# Designing a minibinder against a PemK/MazF family toxin

The target is a type II toxin-antitoxin system PemK/MazF family toxin from Paenibacillaceae.

Target sequence: MNKEHEHGGAFRASSEKRERNSRTEYAKKLKTKQIYDWLPLQLEMAHHWIEHEKTQTKRNMARGAVHFCQFGENIGCEQNEERPVVIISNNTVNSTSGNVLVIPLTKNLKIRTFPKTGQPILTKEGNPIPRFQSHYFLFKNKYDFLAFDSAAKTEETTSVSKIRLKDHLGSLDEEDISRLETRLKWSFGL

Starting binder: MSKKEKDEKEAERYVSILENIVKELEKEGSENAKEAAERLKELIDDIKKFYPKTDDEEVKEDVEELVHILQFPGPNEFPYSLVEHIAKKLKQ

All structures and outcomes here come from computation, not from experiment.

## 1. D62Y+H85T

Is D62Y+H85T tolerated without loss of affinity? Yes, and predicted affinity even improves. Binder D62, in helix 3, has no steady contact, whereas tyrosine lies against target F114 and P115. In helix 4, threonine keeps the contact H85 makes with F114. A ring suits this nonpolar patch and may explain the gain, though neither replacement is tested alone. This mutant becomes the template.

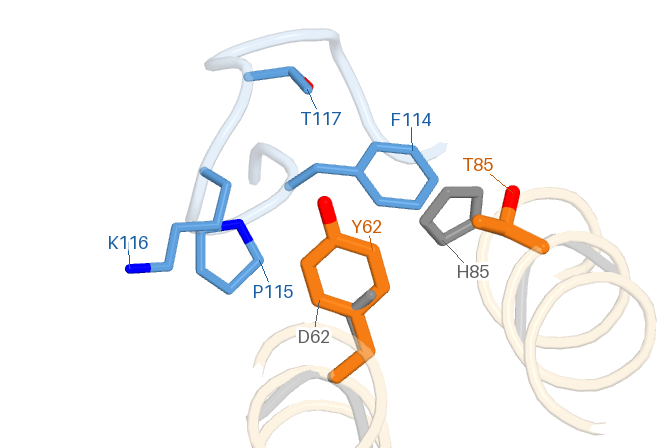
D62Y+H85T near target F114, P115, K116 and T117, with old side chains gray, new ones orange and target residues blue. The close-ups each come from a single predicted structure, whose polar contacts are dashed; a bond that most other predictions lack is treated as absent in the text.

## 2. I69V+F78H

Is it correct to say that I69V+F78H outperforms the template? No, it is predicted to underperform. Binder position 69 still rests on target R112, and loop position 78 still grazes target L122, T123, K124 and I129. Binder R39 now sits near the like charge of target K124, but the cause of the loss is unclear.

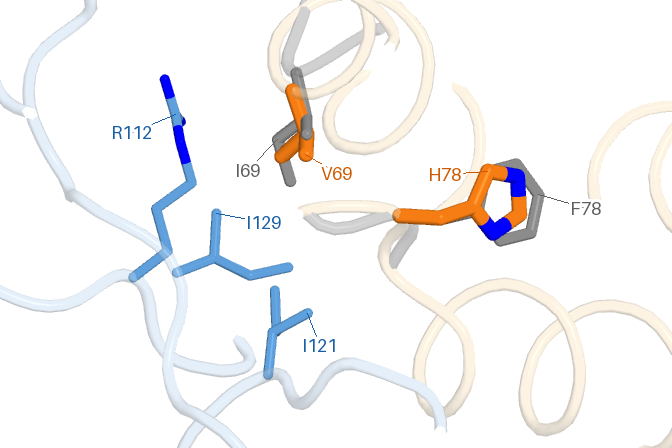
I69V+F78H with target R112, I121 and I129.

## 3. Y62E+L82I

Does Y62E+L82I make the binder stick better? No, modelled binding stays roughly where it was. Glutamate keeps the contact with target F114 but loses P115, while isoleucine, like leucine, meets target F114 and I121. A ring at binder position 62 thus seems dispensable, at least in this pairing. The template is unchanged.

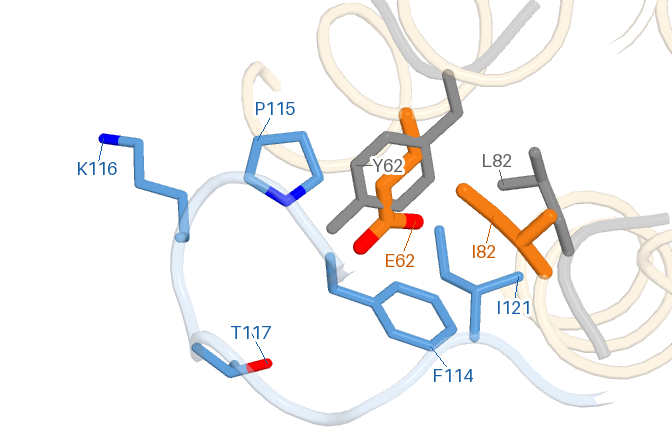
Y62E+L82I with target F114, P115, K116, T117 and I121.

## 4. F78E

Is F78E going to bind the target worse? Yes, far worse by prediction, with no reliable bound arrangement. Since binder F78 only brushes the target, its ring may instead support the binder's own loop, a job a charged side chain would do poorly.

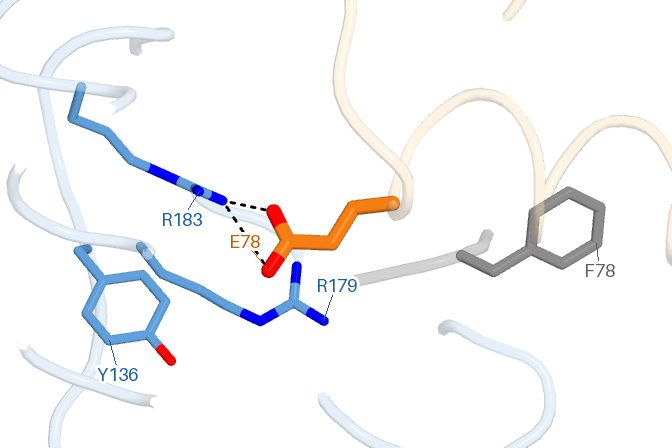
F78E with target Y136, R179 and R183.

## 5. Y62W+P73Q

Can the binder take Y62W+P73Q without losing affinity? No, computed affinity falls. Tryptophan keeps target F114 but loses P115, while binder Q73 and I69 both gain contact with target I129. Losing P115 is an incomplete explanation, since the Y62E+L82I mutant loses it too and holds level.

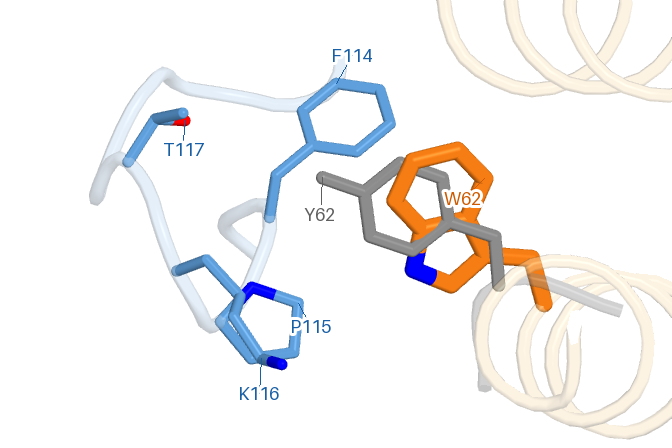
Y62W with target F114, P115, K116 and T117.

## 6. P79I+L82G

Does P79I+L82G outperform the template? No, it is predicted to do far worse, and cannot be placed on the target with confidence. Glycine removes the side chain that binder L82 sets against target F114 and I121. P79 makes only light contact but may stiffen the binder's loop, so either change could be responsible.

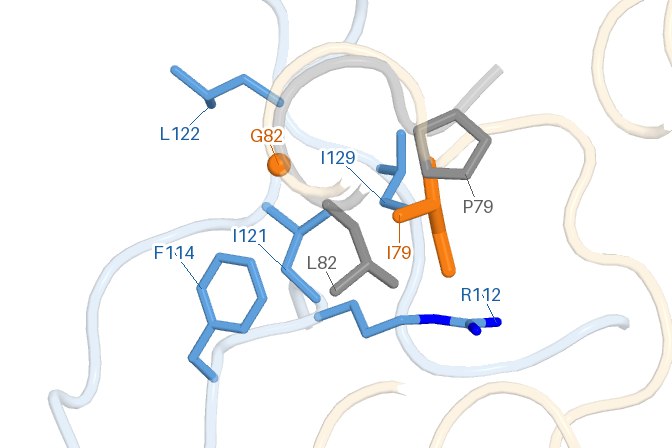
P79I+L82G with target R112, F114, I121, L122 and I129.

## 7. E77F

Does E77F help the binder hold on? No, predicted binding is about the same. Binder E77 touches target P130 and forms a salt bridge with target R183. Phenylalanine gives up the bridge but spreads across target T123, I129, P130, Y136 and F137, while binder N76 gains a hydrogen bond to R183. The gains and loss plausibly cancel, and the template keeps E77.

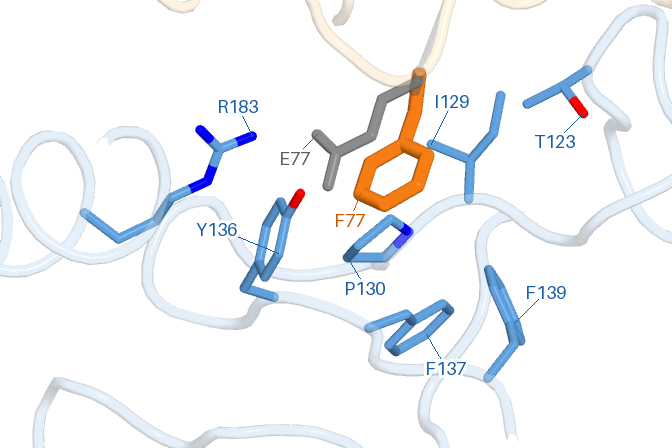
E77F with target T123, I129, P130, Y136, F137, F139 and R183.

## 8. Y62D+I69Y

Will Y62D+I69Y bind worse? Yes, the prediction is weaker binding. Binder Y69 keeps target R112 and adds I129, but the short aspartate hardly reaches target F114 and P115. Binder E28 also loses its salt bridge to target R179. Poorer coverage of F114 is a plausible cause, though it is not isolated.

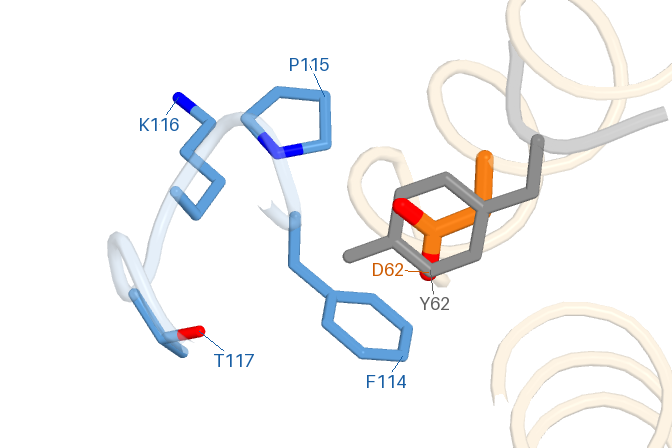
Y62D with target F114, P115, K116 and T117.

## 9. E28R+Q71F

Is E28R+Q71F tolerated? No, modelled affinity is lost. In binder helix 1, arginine turns the salt bridge with target R179 into a meeting of two positive charges. Binder Q71 has no steady contact, and phenylalanine only skims target Q133. Repulsion is the likelier explanation.

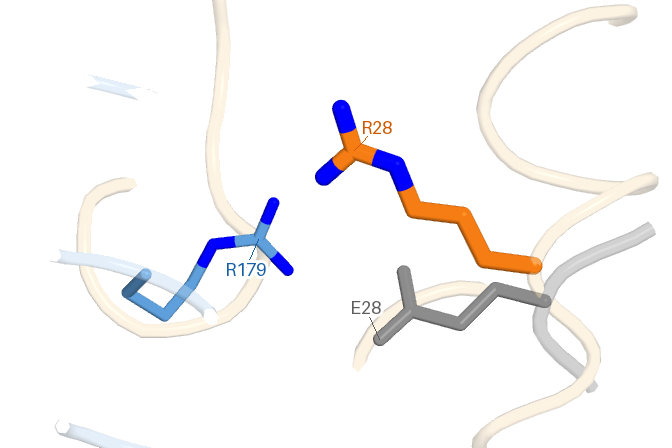
E28R with target R179.

## 10. P75N+F78N

Would it be fair to say that P75N+F78N beats the template? No, it is expected to bind less well. Binder position 75 loses its faint touch on target R179, position 78 loses its own on target I129, and the E28 salt bridge disappears. Replacing a proline and a ring may loosen the binder's loop.

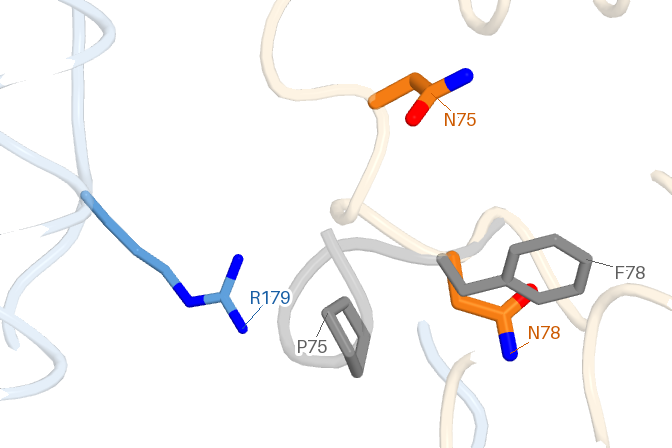
P75N+F78N with target R179.

## 11. P73V

Does P73V make the binder stick better? Yes, it improves predicted binding. Binder P73 has no steady contact, whereas valine lightly meets target I129, R179 and R183. The backbone of binder F72 gains a hydrogen bond to R183, and binder N76 reaches target E175, although the E28 bridge is lost. Removing this proline may let the loop settle more favorably. This mutant is the new template.

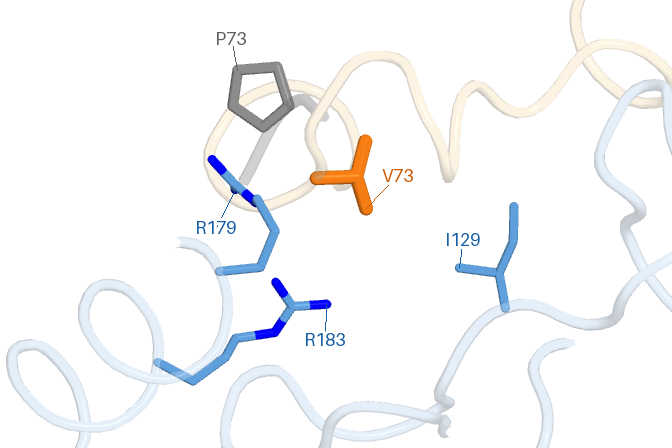
P73V with target I129, R179 and R183.

## 12. H68E+F72Y

Is H68E+F72Y going to bind worse? No, it is predicted to bind better. In helix 3, binder H68 scarcely meets target R112, whereas glutamate forms a salt bridge with it. Binder F72 lies against target R112, Q133 and R183. Tyrosine lies against F132 and Q133 and adds hydrogen bonds to R112 and the backbone of target P130 and R131, as its hydroxyl would allow.

Elsewhere, the E28 bridge returns and binder E61 pairs with target K116. Both replacements suit this polar site, and their shares of the gain cannot be separated. Both enter the template.

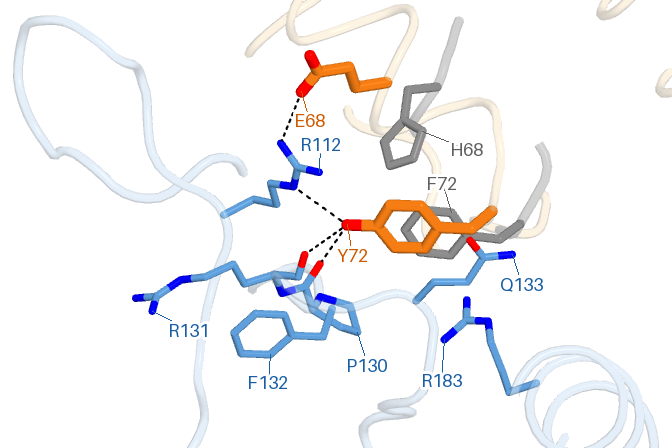
H68E+F72Y with target R112, P130, R131, F132, Q133 and R183.

## 13. G74Q

Is G74Q tolerated without loss of affinity? Yes, with computed affinity essentially unchanged. Binder G74 just skirts target R179 and R183. Glutamine contacts R179 and T182 and hydrogen-bonds to the R179 backbone, but binder I69 loses target I121 and binder Y72 loses target F132. This looks like an even trade, and G74 stays.

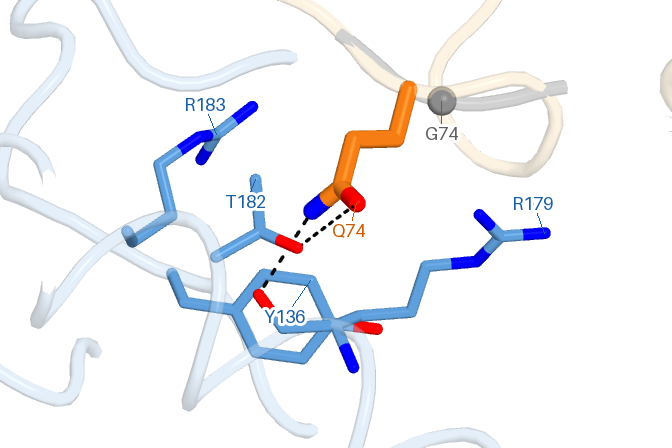
G74Q with target Y136, R179, T182 and R183.

## 14. A36T+Q71M

Does A36T+Q71M outperform the template? No, predicted performance is on par. Binder position 36, in helix 2, has no steady contact with either side chain, and position 71 remains at the fringe of target Q133. Both seem too peripheral to matter here, and neither replacement is kept.

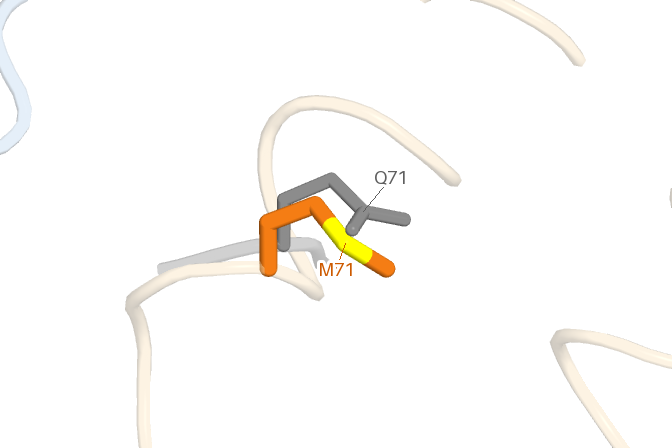
Q71M, with no target residue close enough to be drawn.

## 15. E28L+P79R

Does E28L+P79R tighten the binder's grip? No, predicted binding is far worse, and no dependable complex emerges. Leucine cannot form a salt bridge with target R179, but the P73V mutant improves without that bridge. Suspicion therefore falls on trading binder P79 for a long, charged side chain beside the nonpolar target I121, L122 and I129.

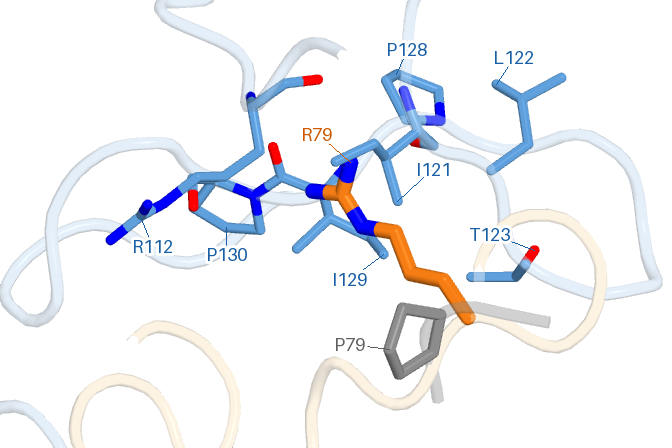
P79R laid onto the earlier design's pose, with target R112, I121, L122, T123, P128, I129 and P130.

## 16. S81L

Will S81L bind worse? Yes, modelled binding weakens. Binder S81, in helix 4, hydrogen-bonds to the backbone of target L122 through both its own backbone and its side chain. Leucine keeps the first bond and gains contact with target F114, but has no hydroxyl for the second. Binder E61 also loses its bridge to target K116, and binder Y80 loses target T123. The serine's bond appears to be worth more than added bulk.

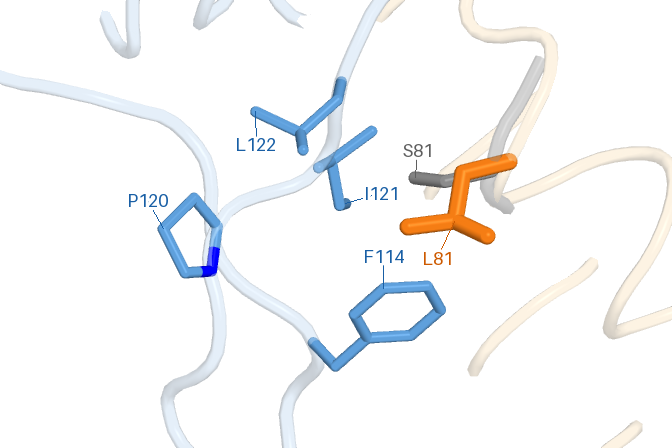
S81L with target F114, P120, I121 and L122.

## What this target wants

The best design carries D62Y+H68E+F72Y+P73V+H85T. It is predicted to bind far better than the starting binder, with a confidently modelled interface.

Final binder: MSKKEKDEKEAERYVSILENIVKELEKEGSENAKEAAERLKELIDDIKKFYPKTDDEEVKEYVEELVEILQYVGPNEFPYSLVETIAKKLKQ

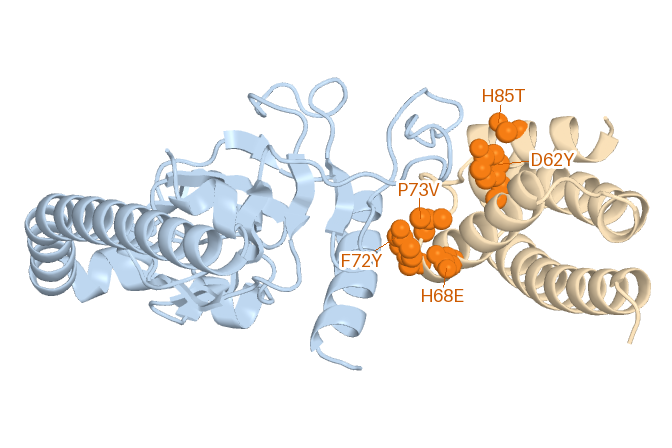
The final complex, with the target pale blue, the binder pale orange and side chains that differ from the start as orange spheres.

The predictions favor acidic side chains facing the target's positive ones: binder E65 and E68 at R112, E61 at K116, E35 at K124 and E28 at R179. Binder E77 pairs with target R183, though phenylalanine does about as well there.

They also favor covering target F114, P115 and I121 with binder Y62, I69, L82 and T85, with some latitude at 62 and 82. Hydrogen bonds anchor the rest: binder Y72 to target R112 and the P130 and R131 backbone, N76 to target Y136, and Y80 and the small, polar S81 to the target L122 backbone.

In the binder's loop, the predictions favor valine over proline at 73 and keeping F78 and P79, since every mutant replacing either fares worse. They argue against polar or charged residues at 78 and leucine at 81 and, on the less certain evidence of paired replacements, against a positive charge at 28 or glycine at 82.